The starting design was a nanobody set against an ester cyclase from a Dehalococcoidia bacterium.

Target sequence: MTIAQTQQIFEAFRIASNERWSDPEAMVALYSDAGAAAAYGSRDAMRHAETAWRIAFPDWRRDFTRVVIGEDSFAVVSRIRATNTGPFGGRPATNREVDFEGAAFFRVSNGLIDESVVVGQEALAATLNDQLGLK

Starting nanobody: EVQLVESGGGLVQPGGSLRLSCAASGSFFIVIMMAWYRQAPGKGRELVAGIYITGQTTYADSVKGRFTISRDNAKNTLYLQMNSLRPEDTAVYYCAFRGPGGFGDRATKYWGQGTLVTVSS

Folding the sequences together gives this model.
């Protein structure tokens, strides 16, 4: 892959994370079968997860504060803001804002994401626990 | 850290029923799928039933109509109701919780220790 080709994949990821957040298929389509299996267990599991995120946080906004684009990979640091207005994982909505930082690394091949590592979801989980009064 | 503990296994006659439980303890984590797997002697581990974060379920064809997966999110507990048990259901049953994100085998997966189900007369 070239840097320009990898840049195009990052732009699709940015759009899927923001302008097209309401459409989970915008994100799912960026992954190869192998990438979805590695990150989510299967493409079906990924589709369910991406749908669940969008129900729980319909106003998700991801601001990219750092972006690094390589020939076959890209990495991001993001500030994410949203309101938990839907149920999530069978738990009730908190109806409160979340604001956290995360980072992610993506390897790309043949125009698709085939590996991803996401960091920062522990902070979100801790915030939701606190808002629900859970440990 | 998250710990999963299965219970409810045992010896049962063909046609009988068992209910397996899997209790999760530790810090809250985001779970995208909860599942039961089984491993018979000399075989690989196979998916028996799963429940996605959305609440939708999936079953292996061999157990469809006989087994029911369910969860109690308030107690962080996963269940498997097994009815009309057959000798071929004999296996060690494992619960598994999968979190989001990761590459390769580094995706967060938690496994229990397993509970033995023996179906014989």
């Amino acid at each position: 892959m070239t840097i320009a080709q990898t840049q195009q994949i990052f732009e699709a990821f940015r759009i899927a994370s923001n302008e097209r957040w309401s459409d989970p298929e915008a994100m799912v389509a960026l992954y190869s079968d192998a990438g979805a299996a590695a990150a989510y267990g299967s493409r079906d599991a990924m589709r369910h997860a991406e749908t669940a995120w969008r129900i729980a946080f319909p106003d998700w906004r991801r601001d990219f504060t750092r972006v690094v684009i390589g020939e076959d990979s890209f990495a991001v640091v993001s500030r994410i803001r949203a309101t938990n207005t839907g149920p999530f994982g069978g738990r009730p909505a908190t109806n409160r804002e979340v604001d956290f930082e995360g980072a992610a690394f993506f390897r790309v091949s043949n125009g698709l994401i085939d590996e991803s590592v996401v960091v920062g979801q522990e902070a979100l989980a801790a915030t939701l626990n606190d808002q629900l009064g859970l440990k | 850290e998250v710990q999963l503990v299965e219970s409810g296994g045992g010896l049962v006659q063909p046609g009988g029923s068992l209910r397996l439980s899997c209790a999760a303890s530790g810090s809250f984590f985001i779970v995208i799928m909860m599942a039961w797997y089984r491993q018979a002697p000399g075989k690989g581990r196979e998916l028996v039933a799963g429940i996605y974060i959305t609440g939708q379920t999936t079953y292996a064809d061999s157990v469809k109509g006989r087994f029911t997966i369910s969860r109690d999110n308030a107690k962080n507990t996963l269940y498997l109701q097994m009815n009309s048990l057959r000798p071929e259901d004999t296996a060690v049953y494992y619960c598994a919780f999968r979190g989001p994100g990761g590459f390769g085998d580094r995706a967060t997966k938690y496994w229990g220790q397993g509970t033995l189900v023996t179906v014989s007369s």

Residues are numbered sequentially along each chain, without an antibody numbering scheme. All structures and outcomes here were computed, not measured.

In CDR1, F28 and I30 lay against a patch including the target's F88, R91 and A125, while I32 touched its Y40 and A49. CDR2 leaned on the helix carrying the target's H48, with Y52 packed along it and T54 hydrogen-bonded to the histidine. From CDR3, R98 and G101 hydrogen-bonded to target backbone between A37 and Y40. Each mutant was built on the incumbent, the best design so far, and its mutations were kept only if it did better.

## Mutant 1: G101I and D105G

The nanobody carrying G101I and D105G was predicted to outperform the starting design. The pose shifted, and CDR3 position 101 traded a backbone hydrogen bond with the target's A39 for isoleucine packing against its W53 and F88. D105 had made no steady contact, whereas glycine grazed the target's A38, A39 and V118. New hydrophobic contact and a more pliable loop may both have helped. Both mutations were kept.

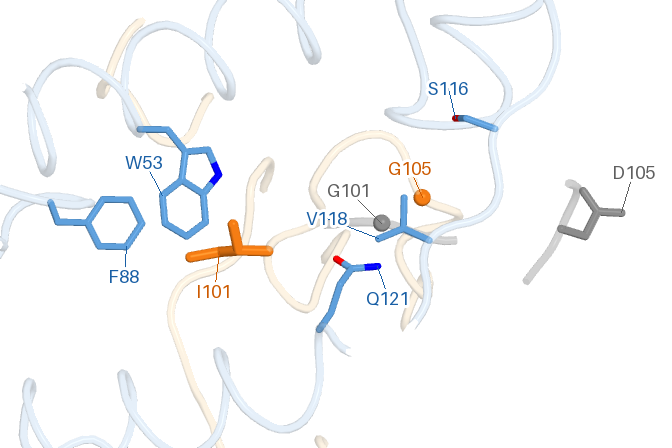
G101I and D105G near the target's W53, F88, S116, V118 and Q121, with old side chains gray, new ones orange and target residues blue. Throughout, dashed lines are the polar contacts of just the one model drawn; only those that persist from model to model count as bonds in the text.

## Mutant 2: T54A and I101W

For predicted binding, T54A with I101W was very harmful. Alanine, lacking a hydroxyl, gave up threonine's hydrogen bond and packing with the target's H48. Tryptophan kept the target's W53 but exchanged F88 for V118, Q121 and L124, and the pose moved. Either the lost bond or the bulkier ring could have been responsible.

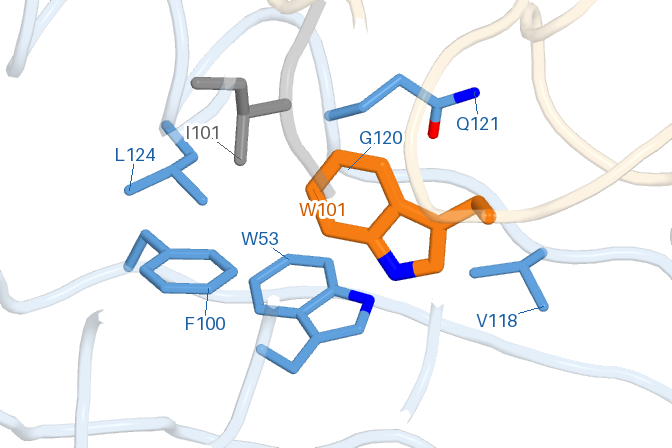
I101W among the target's W53, V118, Q121 and L124.

## Mutant 3: I30G and F103N

Introduced into the incumbent, I30G and F103N produced a loss in predicted binding. I30 had packed against the target's F88, L132 and L134, and F103 against a largely aromatic group including its W53, W60 and F100. Both replacements only brushed the target. Two hydrophobic contributions vanished together, so their separate costs remained unknown.

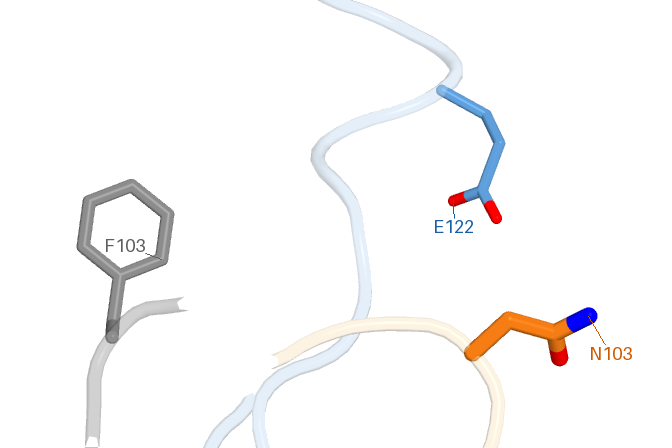
F103N beside the target's E122.

## Mutant 4: Y52R

The Y52R mutant fell far behind the incumbent in predicted binding. Tyrosine had rested on the target's D44, A45 and H48, and with arginine no reliable pose emerged. A positive charge near D44 might look attractive, but a flexible chain probably could not replace a flat ring lying along the helix.

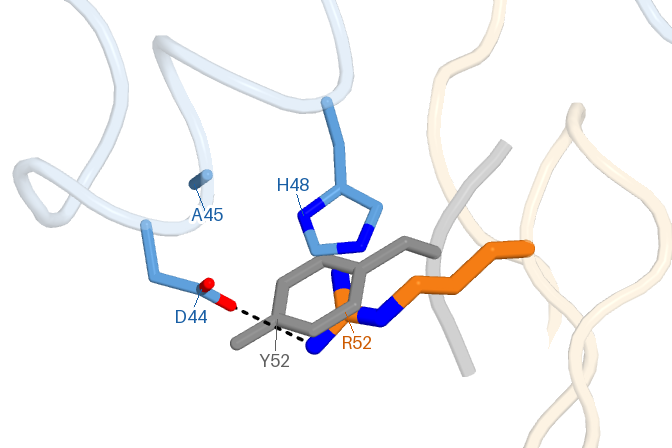
Y52R with the target's D44, A45 and H48.

## Mutant 5: A107S

For binding to the target, A107S was predicted to be beneficial. This CDR3 alanine had scarcely reached the target's A39. Serine made two hydrogen bonds to the backbone of A39, one from its own backbone and one from its hydroxyl, and the binder's I32 gained contact with the target's A45. A small polar group seemed well suited to fastening the loop here, and S107 joined the incumbent.

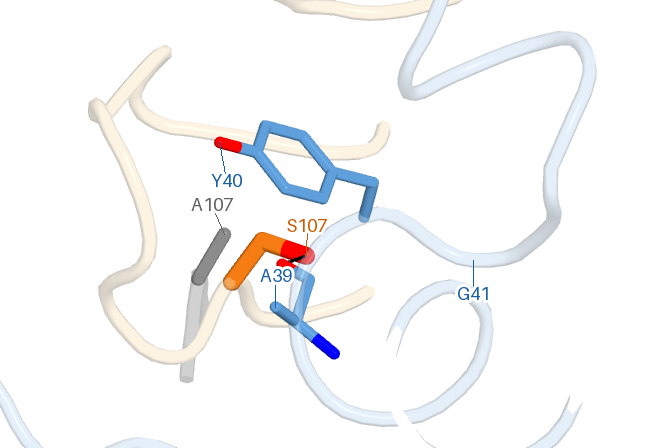
A107S beside the target's A39, Y40 and G41.

## Mutant 6: Q56L and I101F

Adding Q56L and I101F weakened predicted binding. In CDR2, leucine packed on the target's H48 just as glutamine had. Phenylalanine at 101 retained the target's W53 and reached Q121, but lost A49 and F88, while the binder's F103 slipped off the target's F100 and L124. This suggested that a ring fitted less well than isoleucine, although Q56L may have contributed.

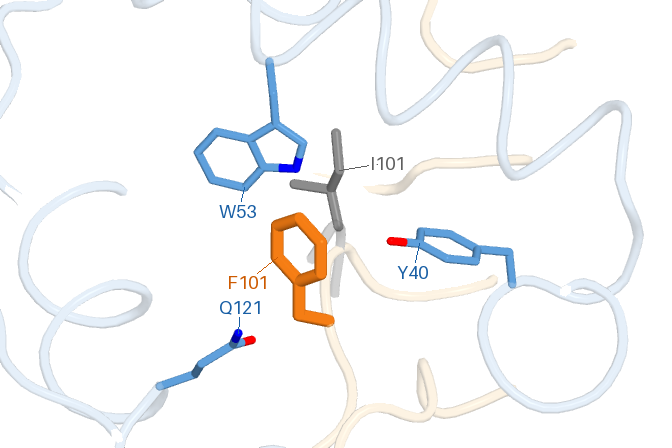
I101F near the target's Y40, W53 and Q121.

## Mutant 7: Y52Q and T54S

With Y52Q and T54S, the nanobody was predicted to bind far worse than the incumbent, and it could not be placed with confidence. Serine preserved a hydroxyl but lacked the methyl group of T54, which had packed on the target's H48 and T51. Glutamine removed the ring at 52, the likelier cause given the result with Y52R.

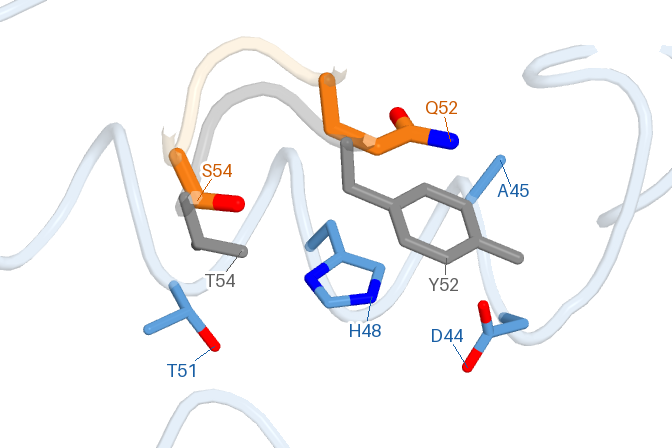
Y52Q and T54S with the target's D44, A45, H48 and T51.

## Mutant 8: G102K and G104L

For modelled binding, G102K with G104L was harmful. Both CDR3 glycines had hydrogen-bonded through their backbones, G102 to the target's W53 and G104 to its Y40 and S116. Their replacements lost these bonds and made only glancing contact around the target's V118. One or both side chains may have kept the loop from approaching closely.

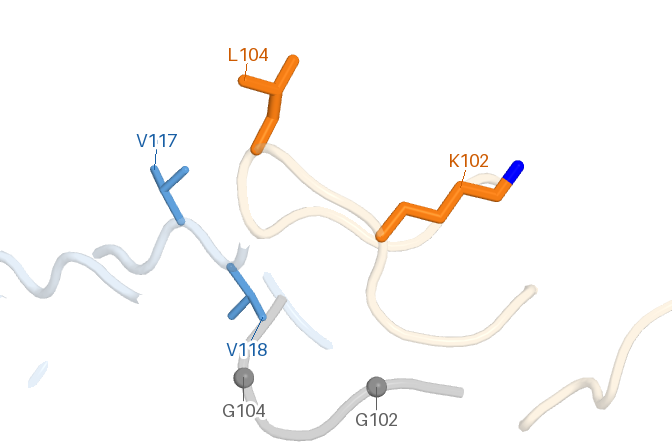
G104L and G102K near the target's V117 and V118.

## Mutant 9: Y52V and G104K

Placed in the incumbent, Y52V and G104K produced a large loss in predicted binding, leaving no trustworthy pose. Valine offered much less surface than tyrosine to the target's D44, A45 and H48. Lysine added a long, charged chain where glycine had nestled against the target's Y40 and S116. Either could have sufficed.

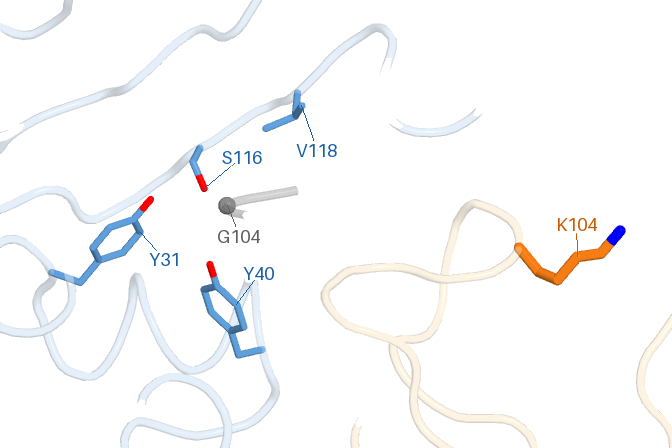
G104K laid onto the earlier design's pose, with the target's Y31, Y40, S116 and V118.

## Mutant 10: I101R

The nanobody carrying I101R underperformed the incumbent in predicted binding. Isoleucine had packed against the target's A49, W53 and F88, whereas arginine found no lasting contact, and the binder's I30 and F103 lost some packing too. This nonpolar patch apparently offered little to compensate for burying a charge.

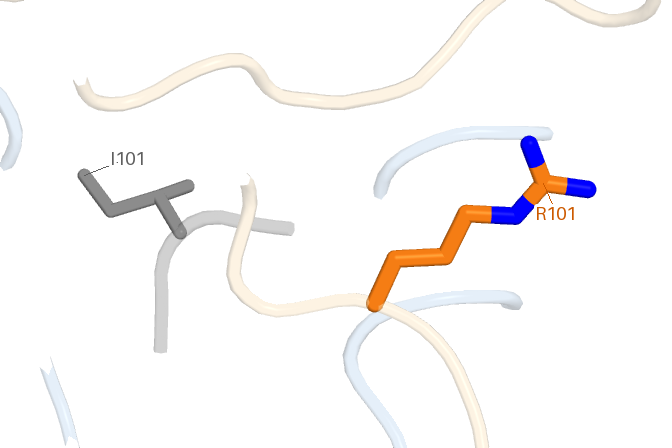
I101R, with no target residue close enough to be drawn.

## Mutant 11: F29L and G105K

F29L with G105K was detrimental to predicted binding. F29 had lightly touched the target's N129 and L134, and G105 its A39, V118 and Q121. Neither replacement held a steady contact. The pose shifted, separating the binder's I101 from the target's W53, so the cost may have come from disturbing neighbouring contacts.

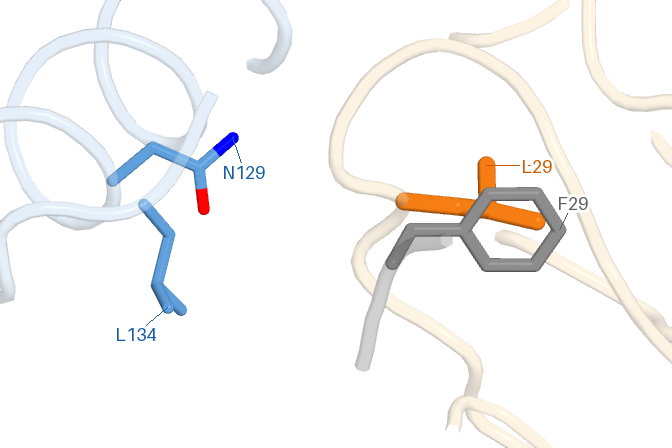
F29L near the target's N129 and L134.

## Mutant 12: R106W

Introduced alone, R106W lowered predicted binding. This CDR3 arginine had only skimmed the target's A38, A39 and Q121, and tryptophan found nothing to settle on. The binder's I32 also left the target's A45, but these small contact changes did not clearly explain the result.

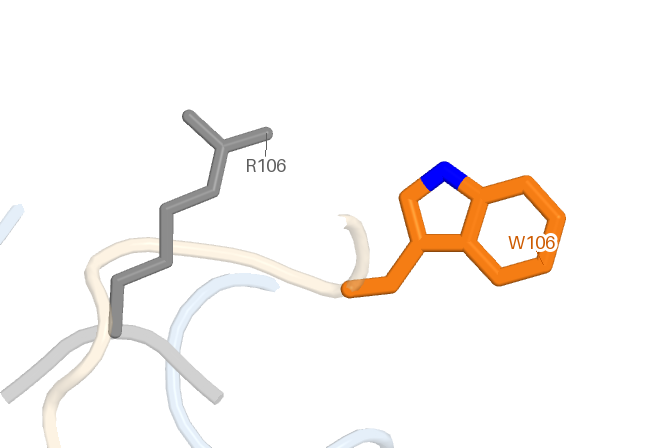
R106W, with no target residue near enough to appear.

## Mutant 13: I53Y and S107W

The mutant combining I53Y and S107W trailed the incumbent by a wide margin in predicted binding, and its placement was unreliable. I53 had sat against the target's H48, A52, F88 and G89, while S107 had bonded to its A39. Both sites received large rings, which may have crowded them, and tryptophan also removed the serine hydroxyl.

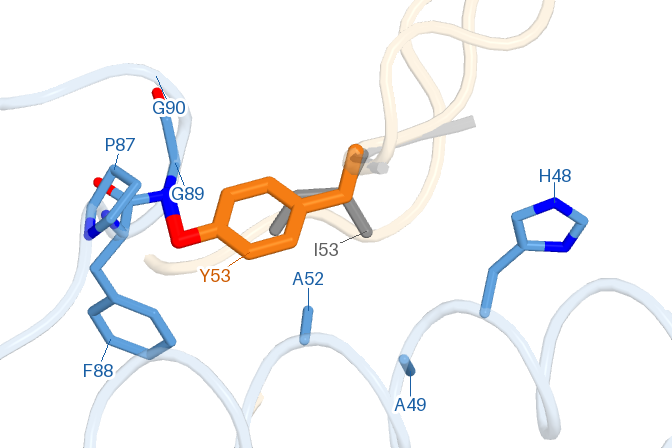
I53Y among the target's H48, A52, F88 and G89.

## Mutant 14: R98Y

For binding to the target, R98Y was predicted to be very harmful. Arginine had packed against the target's G41, and tyrosine made no steady contact. A new hydrogen bond from framework N73 to the backbone of the target's G90 did not compensate. The contacts alone did not explain so large a loss, though arginine may also have supported the shape of CDR3.

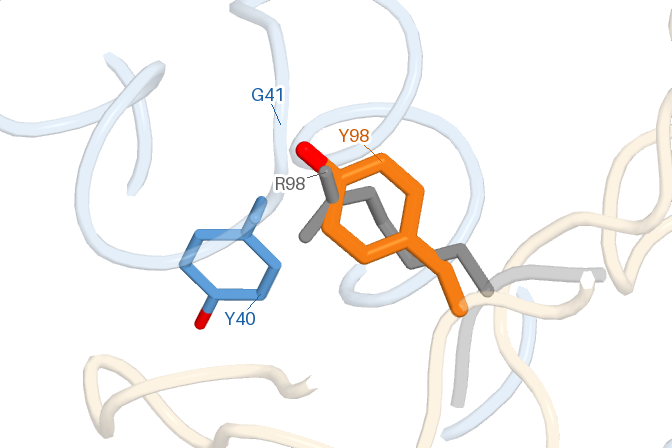
R98Y beside the target's Y40 and G41.

## Mutant 15: G102R and F103T

Introduced into the incumbent, G102R and F103T produced a gain in predicted binding. R102 preserved glycine's backbone hydrogen bond to the target's W53, so this position could accept a side chain. T103 gave up phenylalanine's contacts with the target's I80, F100 and L124, but packed on W53, W60 and Q121 and hydrogen-bonded to Q121 through both backbone and side chain. Those bonds plausibly helped, although neither mutation was tested alone. Both were kept.

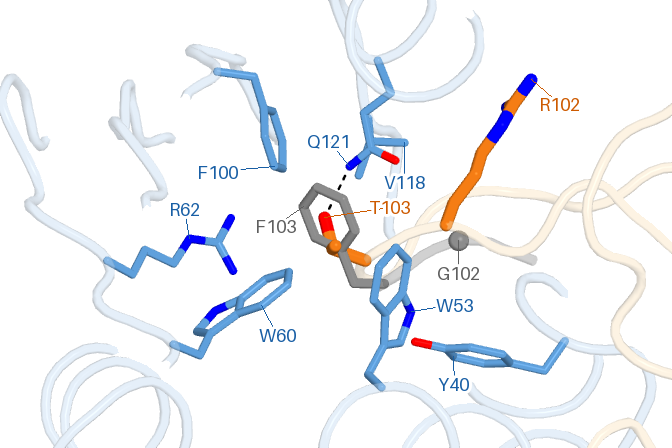
F103T and G102R among the target's Y40, W53, W60, R62 and Q121.

## The final design

The best design carried G101I, G102R, F103T, D105G and A107S, all in CDR3. It had a confidently modelled interface and was predicted to bind far better than the starting nanobody.

Final nanobody: EVQLVESGGGLVQPGGSLRLSCAASGSFFIVIMMAWYRQAPGKGRELVAGIYITGQTTYADSVKGRFTISRDNAKNTLYLQMNSLRPEDTAVYYCAFRGPIRTGGRSTKYWGQGTLVTVSS

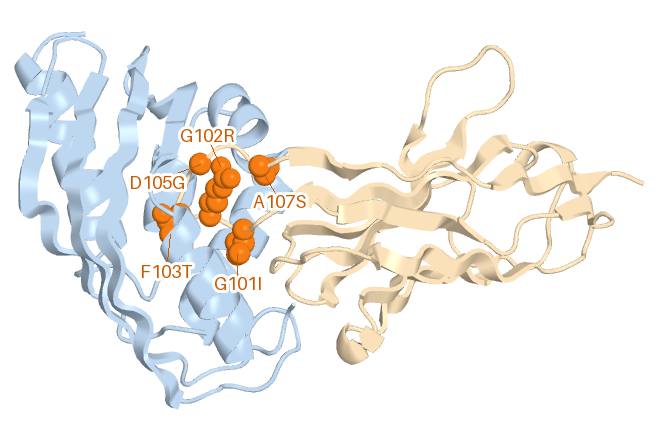
The final complex, with the target pale blue, the binder pale orange and side chains that differ from the start as orange spheres.

## What the target wants

Along the target's H48 helix, the predictions favored the binder's Y52, as every mutant lacking that ring lost a reliable pose. The branched I53 and the hydrogen-bonding T54 supported it, and I30 covered the target's F88, L132 and L134, although these three were only changed alongside other residues.

In CDR3, the predictions favored arginine at 98 and a branched hydrophobic side chain at 101, against the target's A49, W53 and F88. They also favored small hydroxyl-bearing residues, with threonine at 103 (paired with R102) bonding to the target's Q121 and serine at 107 to its A39. Glycine appeared to suit 104 and 105, where the loop ran close to the target.

The mutations to avoid, on these predictions, were replacements of Y52 or R98, a charge or large ring at 101, and added bulk from 104 through 107. Much of that evidence came from paired mutations, but no mutant that introduced an aromatic side chain improved predicted binding.